# Mutating a nanobody against an RloB domain-containing protein

Target, RloB domain-containing protein: MAKRKPTNKYYFSVEGETEQWYLKWLQDLINNMEQSVCKVSIDCPVKKNPLKHAKSLTVTKKIEVYHFFDYESDDPVHVQGFQTVMDNMKKAEQLGKQIKYKSGYSNFTFDLWIILHMADCNAPYVHRKHYLIPINKFFGEKFENMDEYKHEENYKRCLNKMNLTNVIDAIERARNIMKKNQENGCIMHQYKGYQYYKENPALSAWEAIEKILSDCKLL

Starting nanobody (numbered sequentially along the chain): QVQLQESGGGLVQAGGSLRLSCAASEHTDSLRALGWFRQAPGKEREFVAAILARYDTTYYADSVKGRFTISRDNAKRTQYLQMSSLKPEDTAVYYCAAAKGVLGRRLPSVYDYWGQGTQVTVSS

Backbone model:
Amino acid sequence: MAKRKPTNKYYFSVEGETEQWYLKWLQDLINNMEQSVCKVSIDCPVKKNPLKHAKSLTVTKKIEVYHFFDYESDDPVHVQGFQTVMDNMKKAEQLGKQIKYKSGYSNFTFDLWIILHMADCNAPYVHRKHYLIPINKFFGEKFENMDEYKHEENYKRCLNKMNLTNVIDAIERARNIMKKNQENGCIMHQYKGYQYYKENPALSAWEAIEKILSDCKLL
Amino acid sequence: QVQLQESGGGLVQAGGSLRLSCAASEHTDSLRALGWFRQAPGKEREFVAAILARYDTTYYADSVKGRFTISRDNAKRTQYLQMSSLKPEDTAVYYCAAAKGVLGRRLPSVYDYWGQGTQVTVSS
């Protein structure tokens, strides 16, 4: 009788469908890998408000939830929006449900994380359209704009051109970005216990992915 | 064909330090991960540490975190395992290993090349 792998459950709240498609793609990729010591179950609803998401959860033991969101710019309106998300994450921890809410931010967009699967990205892109060039180059596509890339069929087609080696490379590249920010003397800002760099590029979304792969002994 | 040769093993008292070296031939530049494993008598080979070749990201078994450090010198094609605060439980044959991929680097089965091993004995 073949022995079934244990299943580990991971919790996310994400702000858009592209993040959800990515995480479900990752789940499928891991679960088809014989070398993985685990199956994974990734719960990643689109919930822009972490507090409302936390109120809807039934929690029987301590869990961690990563929120994927963007530090879009230093513009005060964008900074206020970023801080409001972190306010709600902290409030979610205070519901008495044994929830730890962790930051999976990207500066300045989740598209950075996707690019890191295929190449280093050390230069600060200042406009979302600049990500289109490396997207088209690395996926062999001719999208006219980022909205076209982000249509479900197109986005998933691009995801399916990648594998777990690309994910591991992305983790290393993200770690190196954060290391360079520290070595360059960038200031680690803090807001209600959540830390982040305002410098572009920077991100913490990779930390959740690293944990999943490590738990599966794929790292 | 890559050949790996360990050196630096020996007898050391508990609490002591030892540095293992592993020299690689220059026959391939396709290596993505370098690792150390150990095997005590009657036990399976277990993961100790790994270093990824691109950015020198390091990973350790929980039993050695804070005591062991893996590093490498690209110019010499040599990797090192610095062992400190050694315990009798660290007694084993230590093997260096190298892999062409980065996937599953805690698992011996994913490593393509292995050294012949060097004995480390920690006396109480």

All structures and binding effects here were computed, and none was tested experimentally.

## 1. Arg32Leu + Tyr55Val

Arg32Leu + Tyr55Val made the starting nanobody far less likely to bind, by the model. Arg32 in CDR1 had formed a salt bridge with target Asp169. Tyr55 in CDR2 had hydrogen-bonded to target Asp120 and rested against Glu172, Arg173 and Asn176. Aliphatic side chains can supply neither polar bond, which may explain the loss, but the variant could not be placed reliably.

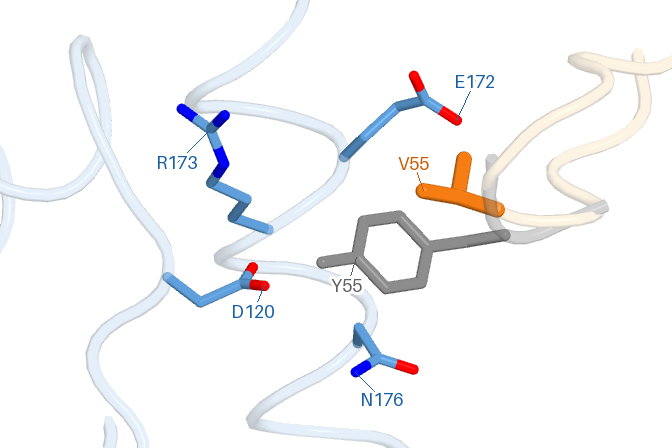
Tyr55Val overlaid on the earlier pose near target Asp120, Glu172, Arg173 and Asn176, with the old side chain gray, the new one orange and target residues blue. Only one of the repeated predictions is pictured each time, with dashes for its possible hydrogen bonds; the description keeps to bonds found in a majority of the models.

## 2. Tyr55His + Val102Ala + Leu103Met

Tyr55His + Val102Ala + Leu103Met was predicted to be strongly deleterious. In CDR3, Val102 had touched target Ile168, while Leu103 had sat against Met33, Leu164, Ile168 and Leu218. Disturbing this hydrophobic patch while shortening residue 55 probably weakened two areas at once, though no dependable structure emerged to show it.

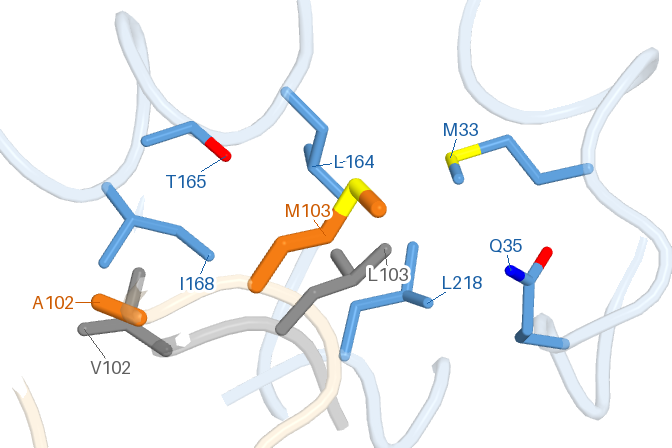
Leu103Met and Val102Ala beside target Met33, Leu164, Ile168 and Leu218.

## 3. Arg54Lys + Arg106Asn

With Arg54Lys + Arg106Asn, the model found binding much less likely. Arg54 in CDR2 had been near the like-charged target Arg173, and Arg106 in CDR3 had lain along target Leu219, hydrogen-bonding to its backbone. Lysine keeps the charge, whereas asparagine may be too short to reach Leu219. The new binding geometry was uncertain, and either mutation could have been responsible.

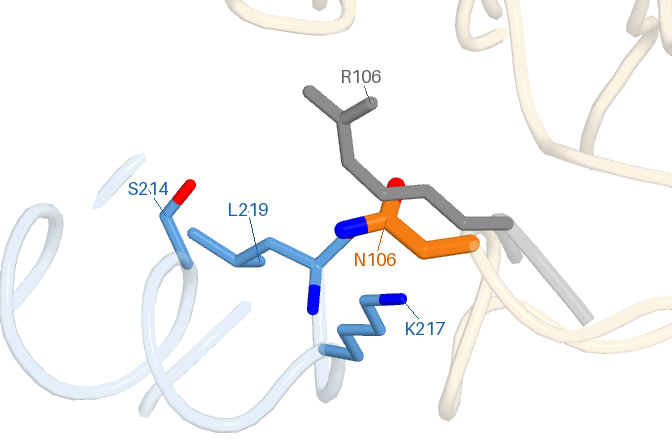
Arg106Asn with target Ser214, Lys217 and Leu219.

## 4. Leu52Tyr + Arg105Lys

The prediction for Leu52Tyr + Arg105Lys was deleterious. Tyr52 in CDR2 kept leucine's contact with target Glu172 and also reached Ile168. Lys105 in CDR3 touched target Leu219, as arginine had. These contacts did not explain the decline, but they showed that touching more of the target need not improve a design.

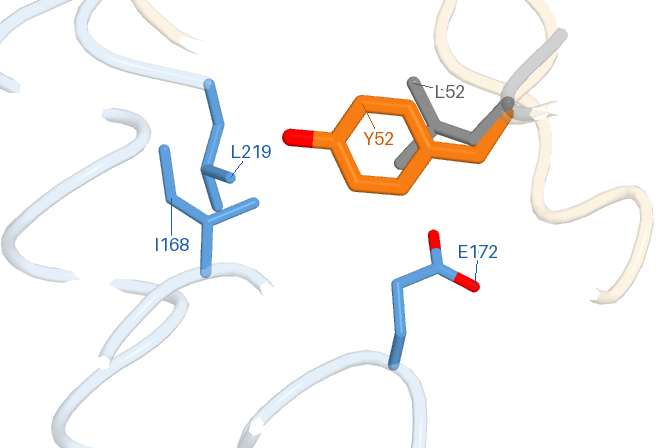
Leu52Tyr near target Ile168, Glu172 and Leu219.

## 5. Leu52Arg + Tyr55Leu + Tyr59Glu

Leu52Arg + Tyr55Leu + Tyr59Glu, all in CDR2, left the nanobody far less likely to bind in the model, which found no convincing placement for it. Leucine could not replace Tyr55's hydrogen bond to target Asp120. Tyr59 had hydrogen-bonded to target Glu210, so glutamate there may have introduced repulsion. The starting sequence remained the working design.

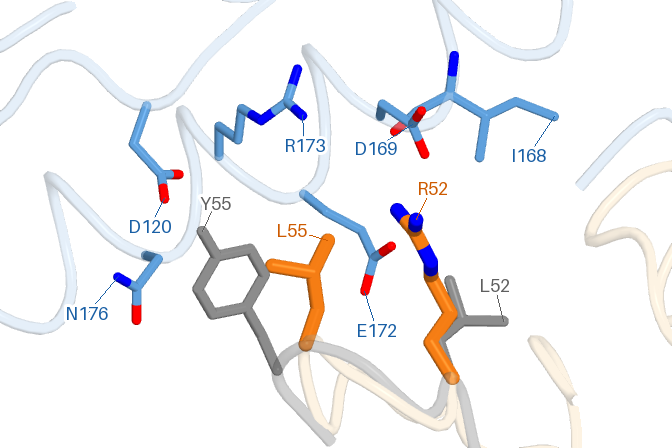
Tyr55Leu and Leu52Arg overlaid on the earlier pose, near target Asp120, Glu172 and Asn176.

## 6. Leu52Met + Leu107Arg

Leu52Met + Leu107Arg was predicted to be beneficial and became the working design. Met52 preserved the contact with target Glu172. In CDR3, Leu107 had only grazed target Gln35, whereas Arg107 lay against it and hydrogen-bonded to the backbones of Gln35 and Lys217.

Arginine's reach and hydrogen-bond donors suit exposed loop carbonyls, which offers a plausible explanation, although neither mutation was tested alone. The gain came despite Leu103 losing touch with target Met33 and Arg106 losing its hydrogen bond to target Leu219.

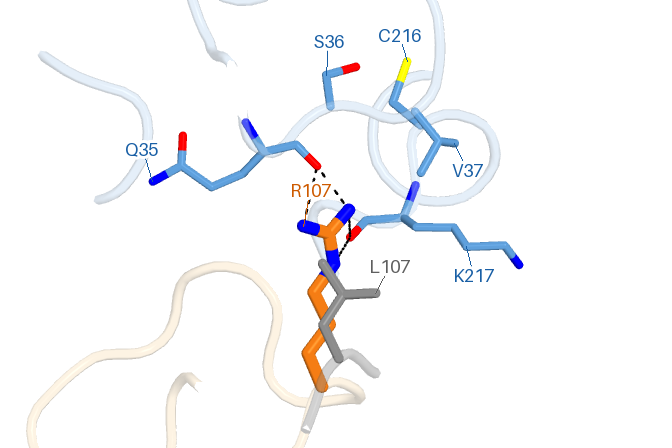
Leu107Arg beside target Gln35, Ser36, Val37, Cys216 and Lys217.

## 7. Arg32His + Arg54Gly + Arg105Ser

Compared with the new working design, Arg32His + Arg54Gly + Arg105Ser was much less likely to bind, by the model. Arg32 and Arg54 had both formed salt bridges with target Asp169, and Arg105 had touched target Leu219. Removing positive charge opposite an acidic helix was a likely cause, though the variant's own contacts could not be established.

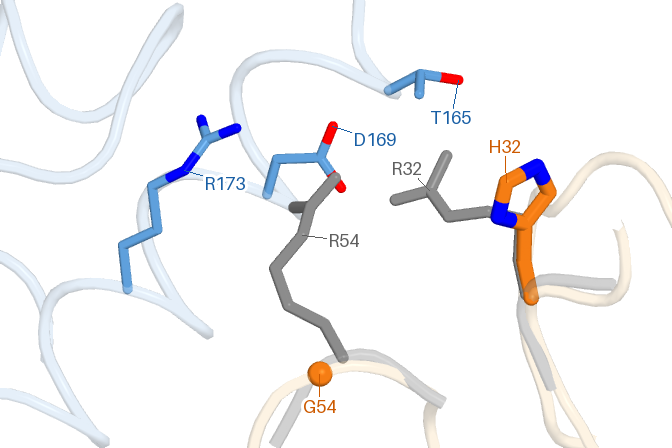
Arg32His and Arg54Gly overlaid on the earlier pose, with target Thr165, Asp169 and Arg173.

## 8. Leu31Ile + Ala33Val + Ala53Pro

Leu31Ile + Ala33Val + Ala53Pro made binding more likely in the model, and all three were kept. None of these positions, 31 and 33 in CDR1 and 53 in CDR2, consistently touched the target before or after, so contacts did not explain the gain. Beta-branched residues and proline restrict backbone motion and may have steadied the loops carrying Arg32 and Arg54.

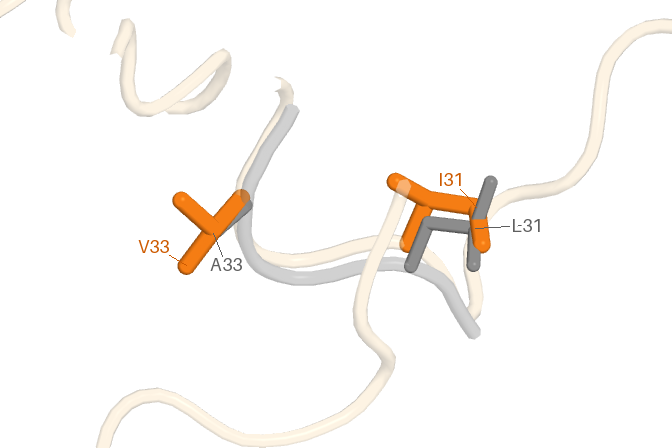
Leu31Ile and Ala33Val, with no target residue near enough to draw.

## 9. Met52Leu + Tyr55Arg

Met52Leu + Tyr55Arg was predicted to be highly deleterious and gave no trustworthy complex. Position 52, next to target Glu172, merely returned to its original residue, so suspicion fell more on position 55. There, a flexible cation replaced the ring that had bonded to target Asp120, and it may have been repelled by target Arg173.

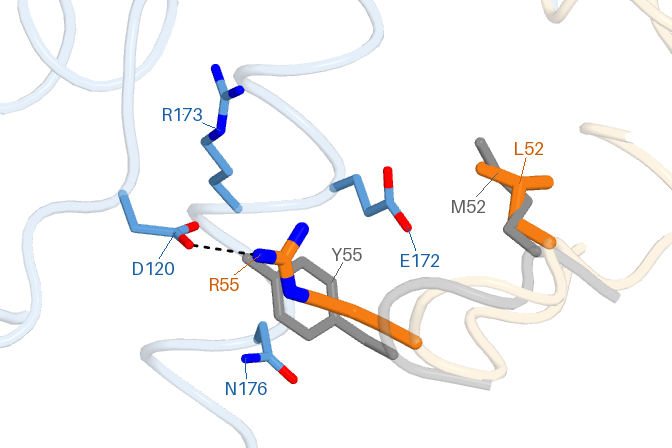
Tyr55Arg and Met52Leu with target Asp120, Glu172, Arg173 and Asn176.

## 10. Met52Leu + Gly104Leu + Arg107Leu

Met52Leu + Gly104Leu + Arg107Leu came out about neutral in the prediction and was not adopted. Leu52 still touched target Glu172, but Leu107 lost arginine's bonds to target Gln35 and Lys217. Leu104 in CDR3 retained glycine's backbone hydrogen bond with target Leu218 and added packing against Gln35 and Leu218, while Thr57 gained contact with target Arg175. Since this step undid both mutations from step 6, Leu104 may have compensated for their removal.

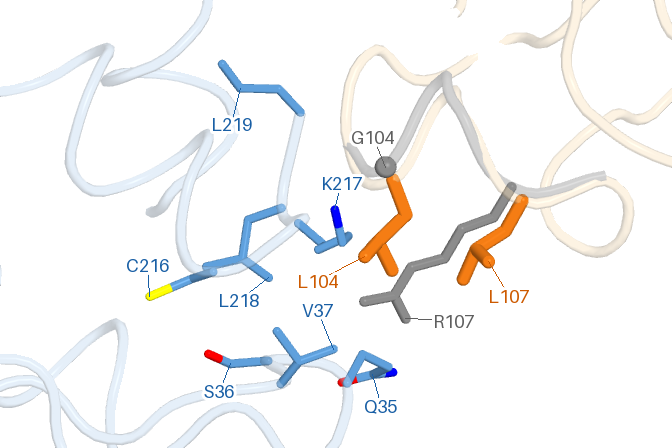
Gly104Leu and Arg107Leu near target Gln35, Lys217, Leu218 and Leu219.

## 11. Arg105Leu + Ser109Glu

The model judged Arg105Leu + Ser109Glu beneficial, and both joined the working design. Leu105 touched target Leu219 as arginine had, perhaps offering a better nonpolar partner. Position 109 in CDR3 had no lasting target contact with either side chain.

Elsewhere, Tyr55 gained backbone hydrogen bonds to target Glu172 and Lys179 but lost contact with Arg173. Thr57 came against target Arg175, and Leu103 left target Ile168. The benefit could not be assigned to one mutation.

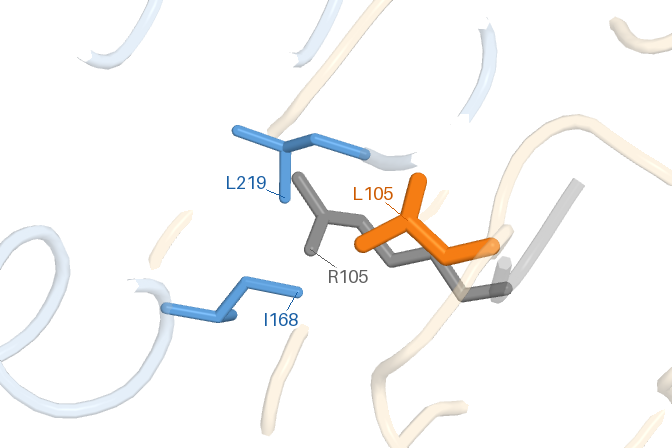
Arg105Leu beside target Ile168 and Leu219.

## 12. Thr57Val + Leu103Ile

With Thr57Val + Leu103Ile, the nanobody was more likely to bind, by the model, and the pair was carried forward. Val57 in CDR2 kept threonine's contacts with target Glu172 and Arg175, suggesting that the hydroxyl was dispensable. Ile103 stayed against target Leu164 and exchanged Leu218 for Ile168, so its branching may have fitted that helix better. The gain survived the loss of hydrogen bonds from Tyr55 to target Glu172 and from Tyr59 to target Arg175.

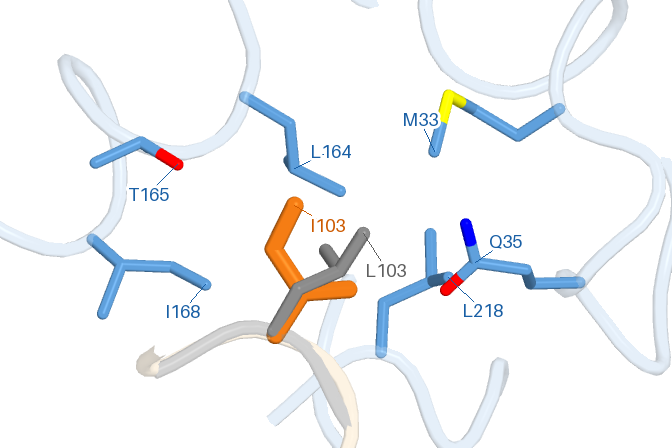
Leu103Ile among target Met33, Leu164, Ile168 and Leu218.

## 13. Tyr55Ser + Val57Pro

Tyr55Ser + Val57Pro was predicted to be deleterious. Ser55 made new hydrogen bonds to target Glu172 and touched Arg175, but lacked tyrosine's reach to Asp120 and Asn176. Pro57 kept only the contact with target Arg175. Arg54 gained a backbone hydrogen bond to target Asn176 but lost its salt bridges with Asp169 and Glu172, and Arg106 approached the like-charged target Lys217. The new bonds apparently did not repay these costs.

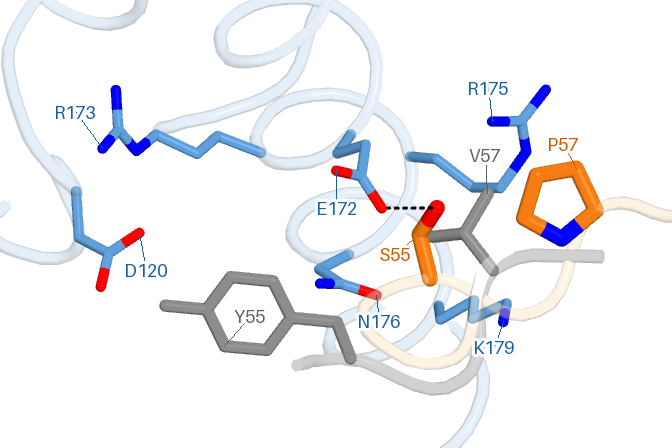
Tyr55Ser and Val57Pro with target Asp120, Glu172, Arg175, Asn176 and Lys179.

## 14. Tyr55Asp + Arg107Gly

After Tyr55Asp + Arg107Gly, modelled binding was far less likely. Asp55 formed a salt bridge with target Arg175, but lost the bond to Asp120 and put negative charge beside Glu172. Gly107 gave up the bonds to target Gln35 and Lys217. Arg54's salt bridge with target Asp169 and Thr58's backbone bond to target Arg175 also disappeared, suggesting that the damage spread beyond the mutated sites.

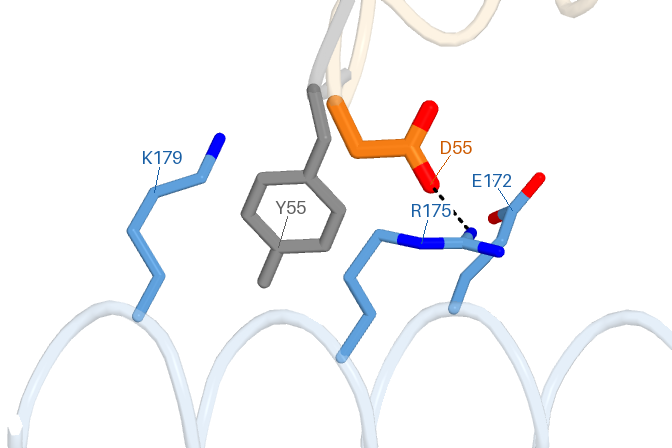
Tyr55Asp near target Glu172, Arg175 and Lys179, with the old binder overlaid on the new pose.

## 15. Arg32Met + Ile103Phe + Arg107Tyr

Arg32Met + Ile103Phe + Arg107Tyr had a strongly deleterious predicted effect. Methionine could not reproduce Arg32's salt bridges with target Asp169 and Glu172. Phenylalanine may have been too bulky beside target Leu164 and Ile168, and tyrosine was unlikely to bridge target Gln35 and Lys217 as Arg107 had. Without a reliable structure, these remained inferences.

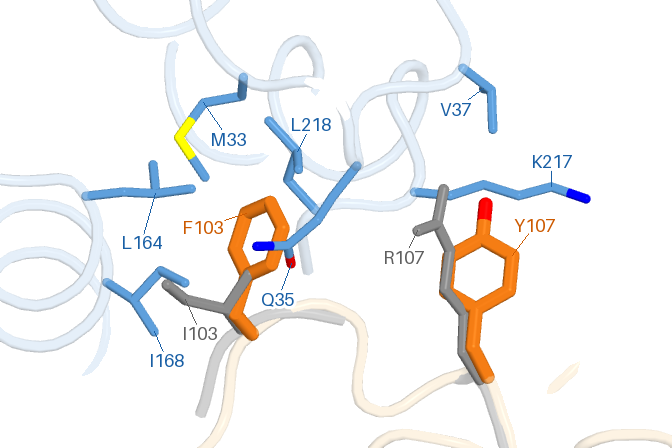
Ile103Phe and Arg107Tyr overlaid on the earlier pose, near target Gln35, Leu164, Ile168 and Lys217.

## 16. Arg32Glu + Arg107Gln

Arg32Glu + Arg107Gln was much less likely to bind, by the model, and the working design stood. Glu32 lost the salt bridges with target Asp169 and Glu172, as expected for a charge reversal. Gln107 kept the backbone bond to target Lys217 but not to Gln35. CDR2 also rearranged: Arg54 lost target Glu172, Tyr59 bonded to it, and Tyr55 switched from target Asp120 to Asp169.

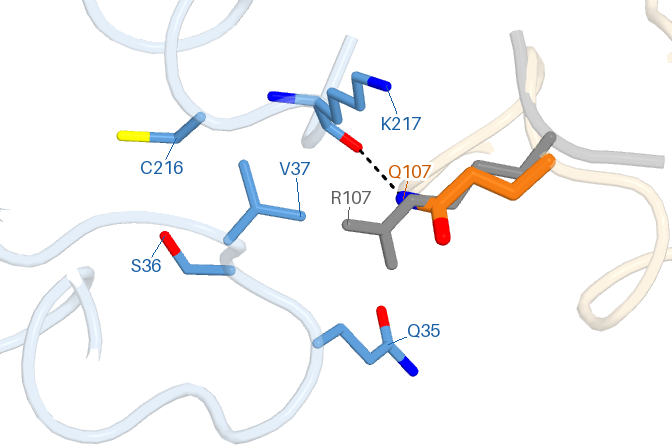
Arg107Gln beside target Gln35, Ser36, Val37, Cys216 and Lys217.

## The resulting design

The best design came from step 12 and was predicted to be far more likely to bind than the start. It carried Leu31Ile + Ala33Val + Leu52Met + Ala53Pro + Thr57Val + Leu103Ile + Arg105Leu + Leu107Arg + Ser109Glu, and its interface was modelled with confidence.

Final sequence: QVQLQESGGGLVQAGGSLRLSCAASEHTDSIRVLGWFRQAPGKEREFVAAIMPRYDVTYYADSVKGRFTISRDNAKRTQYLQMSSLKPEDTAVYYCAAAKGVIGLRRPEVYDYWGQGTQVTVSS

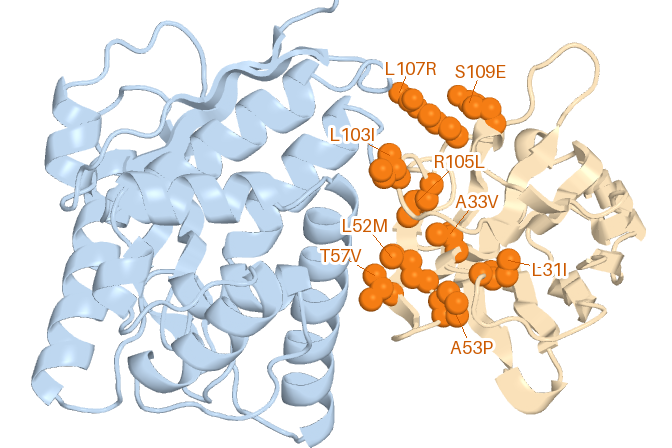
The final complex, with the target pale blue, the binder pale orange and side chains that differ from the start as orange spheres.

## What the predictions favored

Along the target helix bearing Asp169 and Glu172, the predictions favored arginines at binder positions 32 and 54. They also favored tyrosine at 55, long enough to reach target Asp120 while lying against that helix, and Tyr59 supplied a hydrogen bond to target Glu210.

Medium-sized nonpolar side chains suited the packing sites: Met52 and Val57 by target Glu172, Val102 and Ile103 by target Ile168, and Leu105 by target Leu219. The target's loop backbones were held by the Gly104 backbone, Arg106 and Arg107, although Arg107 was dispensable in a variant with Leu104.

The changes to avoid, by the model, were replacing Tyr55, removing Arg32's charge, and placing acids opposite the target's carboxylates. Aromatics at 52 or 103 and a shorter residue at 106 also appeared only in poorer variants. Because every step combined mutations, these preferences for individual positions remained inferences.